The target is the UPF0102 protein BHV63_08070 from Rikenellaceae.

Target sequence: MSRTGELGAAGEELAVAWLRAHGFIIMDRNWRMGRYELDIVAARGDRVHFVEVKLRREGGLTRPEEAMTPAKGRALLRAANCYIETCGVMLDCQIDLIAVEYAPDGSTEVRYVPDAVTLRW

Starting nanobody, numbered sequentially along the chain: QVQLVESGGGLVQAGGSLRLSCTASGRTSSIGTVAWFRQAPGKERDRVSAILFSVDYTWYHDSVKGRFTISRDNAKNTVYLQMNSLKPEDTAVYYCAARLRSRYLDLGGTVYWGQGTQVTVSS

Backbone model:
């Protein structure tokens, strides 16, 4: 696995750990169907959450919503709908973002942004 | 295609218990989620509880949490709703619903419903 792939895998593990620590049950990871991809699918309360994981090496404070381009948001919405159909989900859904920041000293920070893309049913 | 048949409804005094059953036939191996809904007169149909089969995730509406328990028996293709400490406000027609998994996305969001079973809780 390349160095970039190792950092990506480590970042996803931090996101999963954060979700579990906050009461989420992980349903799927790195789900794929055709061109559709979802990083993490998790459940908590009355909702299924499609969680996009974004890695950042700098301490920039760009709002996560600003990093979610309209094109990326639409792609995630289509992937979420595909998941709902193929896995038979019958709970409300939302799309969230987790940003994982790597500091130069090797420390990490996890930020959770709920409802980063509006879902339409 | 899936058919769902509810049973176990009836009349009960407040504080009592009922166990609802939802028995599925047909393409039962493709079921992804089963949920219980209820509809009181003049109200919209509300989701009461759900079970997602992939990881057996269970969910309960706040109004029934701690009193109702959803469970399943795969050998019998049956999902149960155990309803304890019943209150008059639990009076409603209870429906089970199932949503199937689809491998090809050609079966768009169809939810299969049972015919419903009446639950009446008297004070």
């Amino acid at each position: 696995m390349s160095r970039t792939g190792e950092l990506g895998a480590a970042g996803e593990e931090l996101a999963v750990a954060w979700l579990r620590a906050h009461g989420f049950i992980i349903m799927d990871r790195n789900w794929r169907m055709g061109r559709y991809e979802l990083d993490i699918v998790a459940a908590r309360g009355d909702r299924v959450h499609f969680v996009e994981v974004k890695l950042r090496r700098e301490g920039g404070l760009t709002r996560p919503e600003e990093a979610m381009t309209p094109a990326k948001g639409r792609a995630l919405l289509r992937a979420a709908n595909c998941y709902i159909e193929t896995c038979g989900v019958m709970l409300d859904c939302q799309i969230d973002l987790i940003a994982v920041e790597y500091a130069p000293d090797g420390s990490t920070e996890v930020r959770y942004v709920p409802d980063a893309v509006t879902l339409r049913w | 295609q899936v058919q769902l048949v509810e049973s176990g409804g009836g009349l009960v005094q407040a504080g009592g218990s009922l166990r609802l059953s939802c028995t599925a036939s047909g393409r039962t191996s493709s079921i992804g989620t089963v949920a219980w809904f209820r509809q009181a007169p003049g109200k919209e149909r509300d989701r009461v509880s759900a079970i997602l089969f992939s990881v057996d995730y269970t969910w309960y509406h706040d109004s029934v949490k701690g009193r109702f328990t959803i469970s399943r028996d795969n050998a019998k293709n049956t999902v149960y709703l155990q309803m304890n400490s019943l209150k008059p406000e639990d009076t409603a027609v209870y429906y089970c619903a199932a949503r199937l998994r689809s491998r090809y996305l050609d079966l768009g969001g169809t939810v299969y419903w049972g015919q419903g079973t009446q639950v009446t809780v008297s004070s």

All structures and binding effects described here were computed, not measured, and may be mistaken.

The first variant changed the binder's arginine 99 to lysine and glycine 108 to lysine, both in CDR3. Arg99 had lain against target Gly88 and Met90 and hydrogen-bonded to the Val89 backbone, while Gly108 only grazed Glu85. The variant outperformed the starting design in silico by a wide margin and became the template. Lys99 kept those contacts and added a salt bridge to target Glu85, whereas Lys108 stayed peripheral. The new charge pairing may have helped, although neither mutation was tested alone.

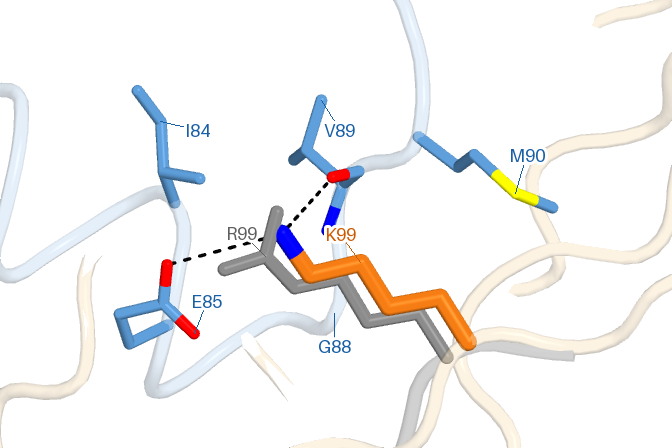
Arginine 99 to lysine near target Glu85 and Gly88 to Met90, with the old side chain gray, the new one orange and target residues blue. Only one of the repeated predictions is pictured each time, with dashes for its possible hydrogen bonds; some don't hold up in repeat predictions, and the text doesn't count them.

Glycine 32 to valine in CDR1 was combined with aspartate 106 to threonine in CDR3. The glycine had brushed target Cys87 and Gly88, and the aspartate Glu85. This pair came out far behind in the prediction, and no reliable complex emerged. Valine may have strained a backbone suited to glycine, but either mutation could have been responsible.

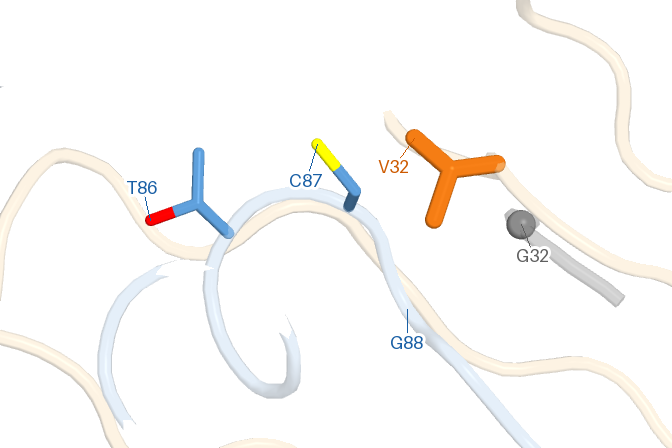
Glycine 32 to valine beside target Thr86, Cys87 and Gly88.

Next came arginine 101 to lysine with glycine 109 to histidine. In CDR3, Arg101 had rested on target Thr86 and Cys87 at a helix end, and the Gly109 backbone had hydrogen-bonded to Glu85. The result was a better predicted binder and became the template. Lys101 kept the same partners and His109 made no lasting target contact, so the contacts left the gain unexplained.

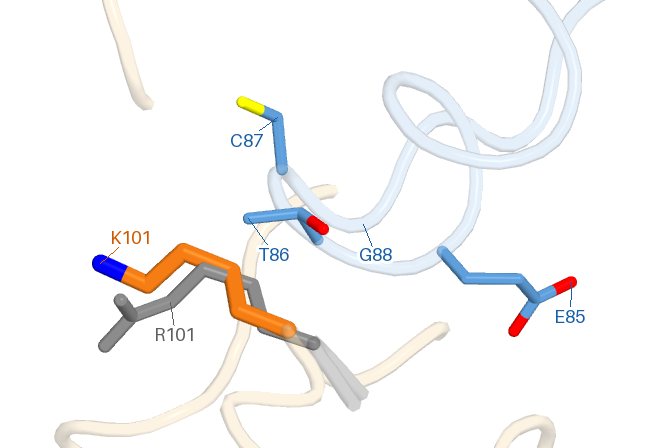
Arginine 101 to lysine with target Glu85 to Gly88.

Leucine 100 to tyrosine was then tried with lysine 101 to valine. Leu100 had only skirted target Glu85 and Gly88, while Lys101 lay across Thr86 and Cys87. The variant was far inferior by the score. Tyr100 remained marginal, Val101 lost Thr86, and binder Thr33 lost its backbone hydrogen bond with target Gly88. Valine may have been too short to span the helix end, though the tyrosine could also have contributed.

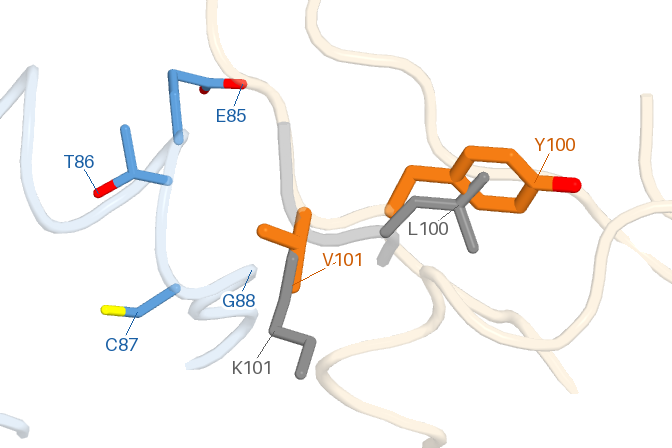
Lysine 101 to valine and leucine 100 to tyrosine beside target Glu85 to Gly88.

A single mutation, lysine 99 to methionine, replaced a residue that touched target Ile84 and Gly88 through Met90 and paired with Glu85. It underperformed the template badly in silico. Methionine retained the loop contacts but lost Ile84 and the salt bridge. Because the two side chains are similar in length, the missing positive charge was the likely cause.

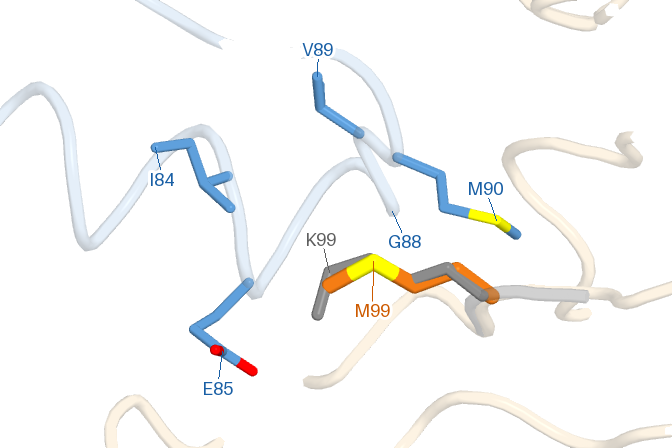
Lysine 99 to methionine among target Ile84, Glu85 and Gly88 to Met90.

Leucine 100 to phenylalanine altered a residue with only glancing contact to target Glu85 and Gly88. This variant came out ahead in the prediction and became the template. Phe100 was just as peripheral, but binder Ser102 now leaned against target Glu85. The ring may have helped shape CDR3, although the contacts did not establish this.

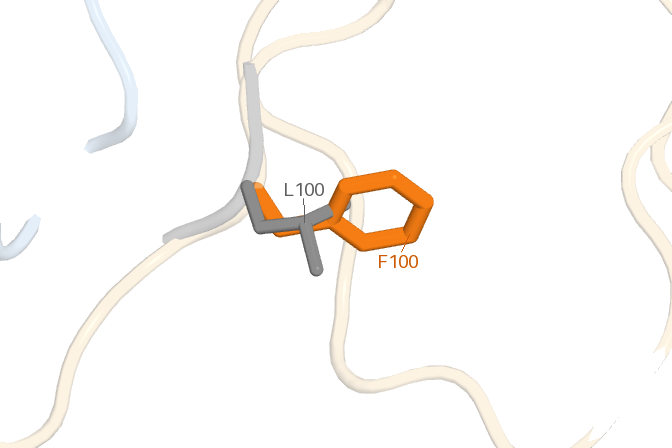
Leucine 100 to phenylalanine, with no target residue close enough to draw.

Another variant paired threonine 33 to histidine with serine 102 to histidine. Thr33, in CDR1, had touched target Met90 and hydrogen-bonded to the backbones of Gly88 and Met90, while Ser102 shared a backbone hydrogen bond with Glu85. It was a much poorer predicted binder and could not be docked with confidence. Both small residues sat close to the target's main chain, where rings probably fitted poorly.

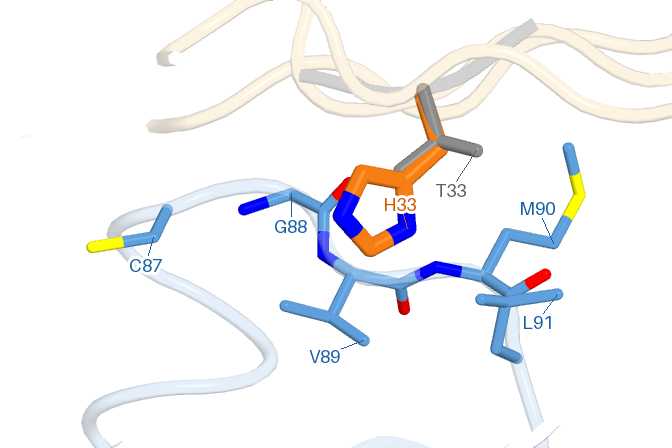
Threonine 33 to histidine, overlaid on the template's pose, near target Cys87 to Leu91.

Tyrosine 57 to glutamine accompanied arginine 103 to tyrosine. Tyr57, in CDR2, had covered the target's strand residues Ile25, Ala43 and Arg44 and hydrogen-bonded to the Gly45 backbone, whereas Arg103 hardly reached Thr86. By the score the variant was greatly inferior, and its placement was uncertain. Losing the broad aromatic face at 57 seemed the likelier cause.

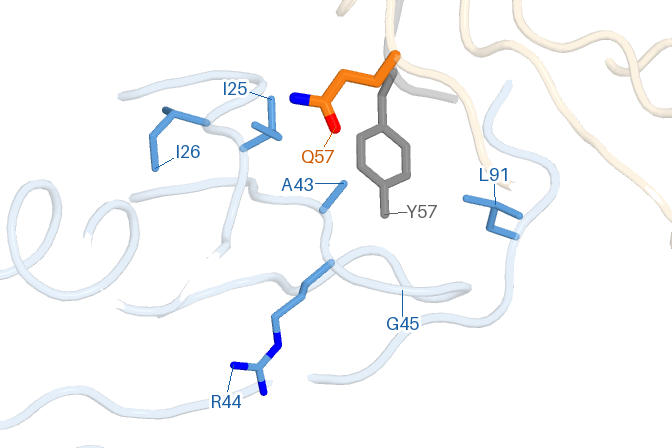
Tyrosine 57 to glutamine, overlaid on the template's pose, near target Ile25, Ala43, Arg44 and Gly45.

Threonine 33 to tyrosine was made together with tyrosine 104 to methionine. Thr33 had gripped the target's loop at Gly88 and Met90, and Tyr104 in CDR3 had lain against target Met33, Gly34, Tyr36 and Cys82. The prediction put this variant far behind, with no dependable binding arrangement. Lost hydrogen bonding at 33, the missing ring at 104, or both could have accounted for it.

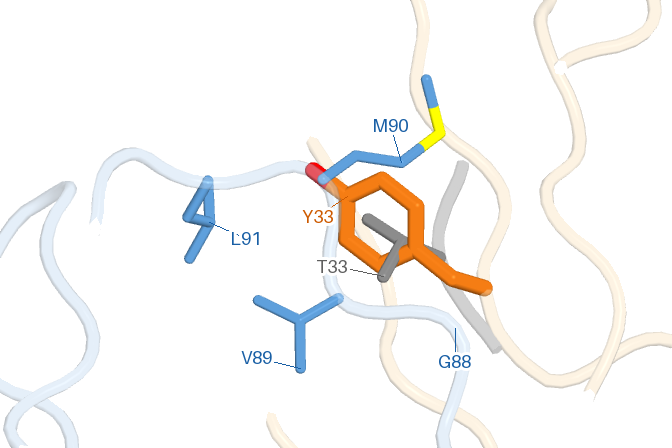
Threonine 33 to tyrosine beside target Gly88 to Leu91.

Alanine 50 to glycine and phenylalanine 100 to tryptophan changed two fringe residues, the first in CDR2 near target Leu91 and the second near Glu85 and Gly88. The variant heavily underperformed in silico. Trp100 gained no contacts, Gly50 lost touch with the target, and binder Arg47 and Leu52 let go of target Leu91, though binder Trp59 reached it. The alanine's methyl group may have supported the packing around that leucine.

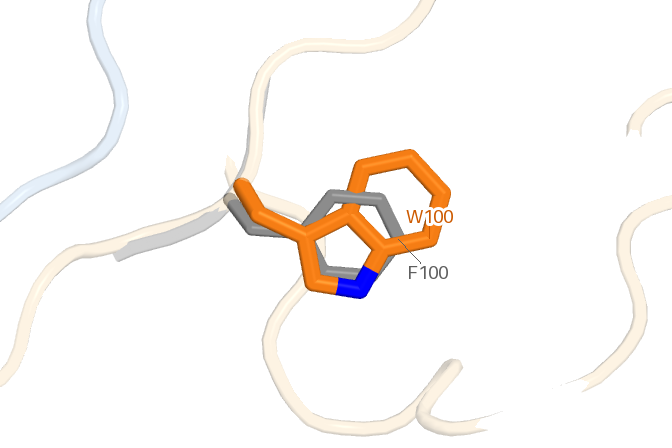
Phenylalanine 100 to tryptophan, with no target residue within drawing range.

Threonine 33 to phenylalanine was coupled with leucine 52 to glycine. Thr33 had bonded to the target's loop backbone, and Leu52 in CDR2 had bridged target Met27 and Leu91. This was a far poorer predicted binder. Phe33 reached both of the leucine's former partners and kept the main-chain bond with Gly88, but the threonine's other hydrogen bonds vanished, and Gly52 made no steady contact. Added hydrophobic surface apparently could not replace the original pair.

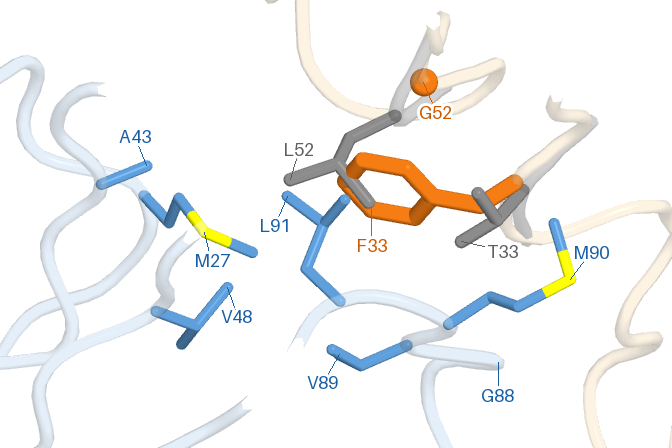
Threonine 33 to phenylalanine and leucine 52 to glycine, with target Met27 and Gly88 to Leu91.

Lysine 99 to asparagine acted alone on the residue linking target Glu85 to the loop around Met90. It came out far behind in the prediction and gave no trustworthy complex. Short and neutral, asparagine presumably supplied neither the charge nor the lysine's long contact surface.

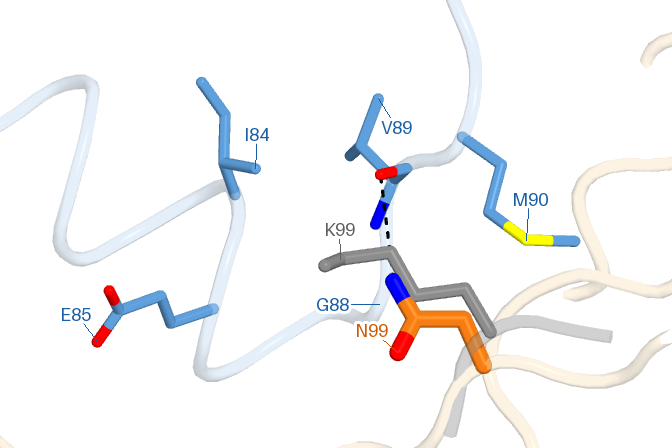
Lysine 99 to asparagine near target Ile84, Glu85 and Gly88 to Met90.

Phenylalanine 100 to leucine and lysine 101 to arginine restored two starting residues. Phe100 had skimmed target Glu85 and Gly88, and Lys101 had met Thr86 and Cys87. The variant was inferior by the score. Both positions kept their partners, but binder Ser102 no longer leaned on Glu85. Losing the phenylalanine might alone have explained the decline, leaving the choice between lysine and arginine at 101 unsettled.

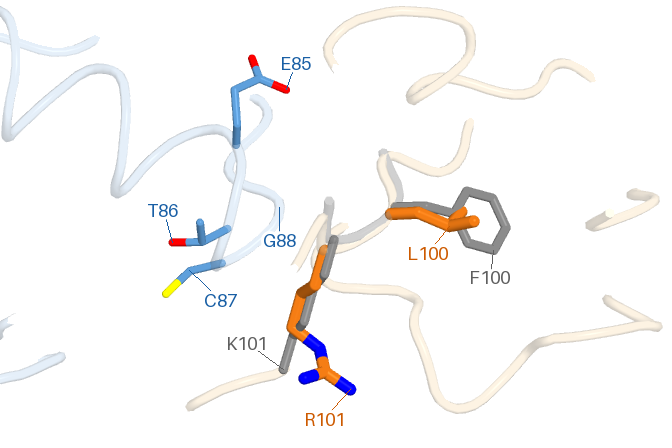
Lysine 101 to arginine and phenylalanine 100 to leucine beside target Glu85 to Gly88.

Leucine 52 to proline replaced the side chain that spanned target Met27 and Leu91. In silico, it underperformed by a large margin. The nanobody adopted a different pose, with Pro52 against target Thr86. Proline probably removed a hydrophobic anchor and may also have distorted CDR2.

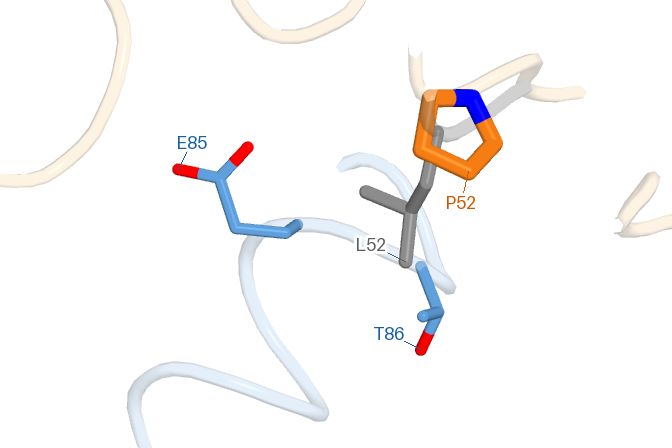
Leucine 52 to proline near target Glu85 and Thr86, with the old binder laid onto the new pose.

Tyrosine 57 to arginine was joined by lysine 108 to glycine. The tyrosine had covered target Ile25, Ala43 and Arg44, while the lysine merely approached Glu85. The outcome was a much poorer predicted binder whose position could not be resolved. As with glutamine, the lost ring was the main suspect, and a positive charge beside target Arg44 may have added repulsion.

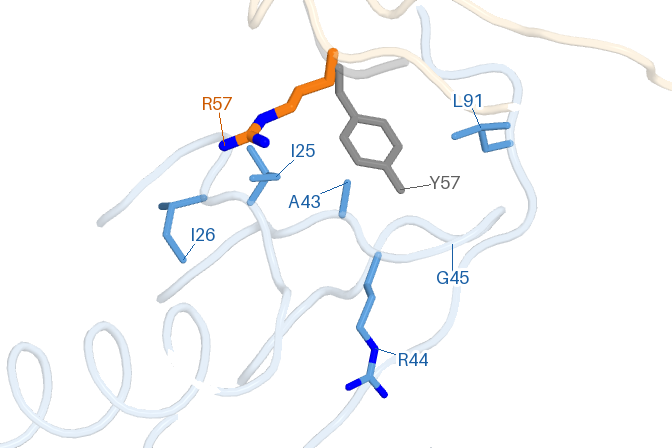
Tyrosine 57 to arginine, overlaid on the template's pose, near target Ile25, Ala43, Arg44 and Gly45.

Alanine 50 to glycine was also tested with phenylalanine 100 to leucine, at sites lightly touching target Leu91 and target Glu85 and Gly88, respectively. The variant fell far behind in the prediction. Leu100 stayed marginal, binder Leu52 again lost target Leu91, and binder Val111 lost target Met90. The drop exceeded the earlier difference between leucine and phenylalanine, suggesting that Gly50 carried a cost of its own.

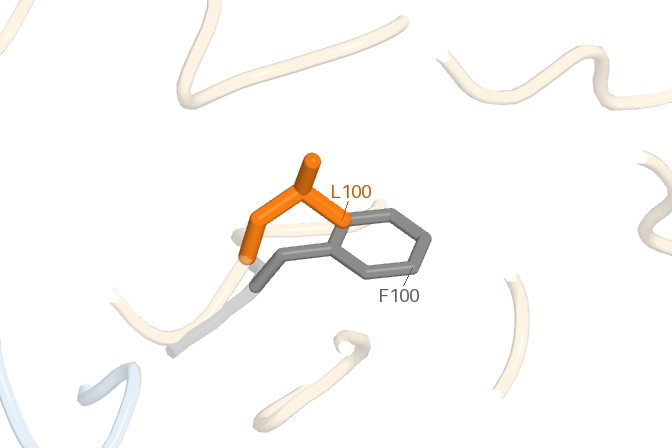
Phenylalanine 100 to leucine, with no target residue near enough to show.

Lysine 99 to arginine was combined with phenylalanine 100 to asparagine. Lys99 had paired with target Glu85 and touched Ile84 and the adjoining loop, which Phe100 only bordered. This variant proved far inferior by the score. Arg99 kept the salt bridge but lost Ile84, and Asn100 remained peripheral. The charge pair was evidently not sufficient, and lysine's fit, the ring at 100, or both may have mattered.

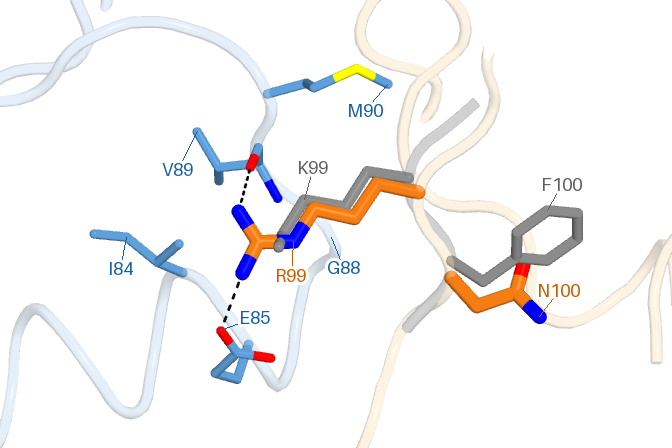
Lysine 99 to arginine and phenylalanine 100 to asparagine near target Ile84, Glu85 and Gly88 to Met90.

The best design carried Lys99, Phe100, Lys101, Lys108 and His109. It far outperformed the starting nanobody in silico, and its interface was modelled with confidence.

Final sequence: QVQLVESGGGLVQAGGSLRLSCTASGRTSSIGTVAWFRQAPGKERDRVSAILFSVDYTWYHDSVKGRFTISRDNAKNTVYLQMNSLKPEDTAVYYCAAKFKSRYLDLKHTVYWGQGTQVTVSS

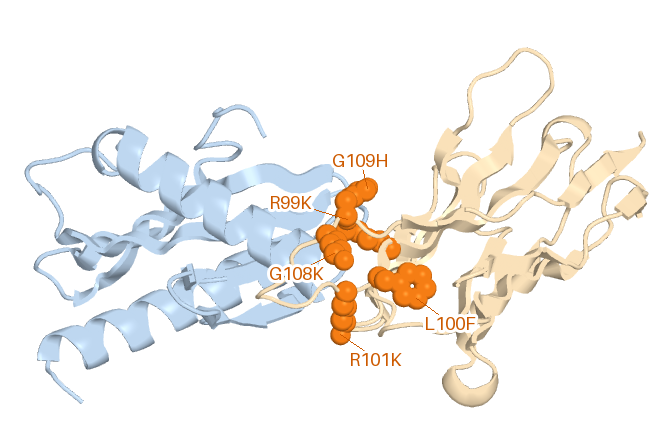
The final complex, with the target pale blue, the binder pale orange and side chains differing from the start as orange spheres.

The predictions favored a binder that gripped the target's helix end and following loop, from Ile84 to Leu91. Lysine at binder position 99 paired with target Glu85 while lying along that loop. Small polar residues, Thr33 and Ser102, bonded to the target's backbone, and a long basic residue at 101 covered target Thr86 and Cys87. Phenylalanine was preferred to leucine at 100 despite little direct contact. On the neighboring surface, the favored arrangement had hydrophobic Leu52, probably supported by Ala50, against target Met27 and Leu91, with aromatic Tyr57 over the target's strands and Tyr104 beside target Tyr36.

The predictions argued most directly against neutral residues at 99 and proline at 52. Less certainly, because these came in paired mutations, they also disfavored rings at 33, glycine at 50 or 52, and loss of either interface tyrosine.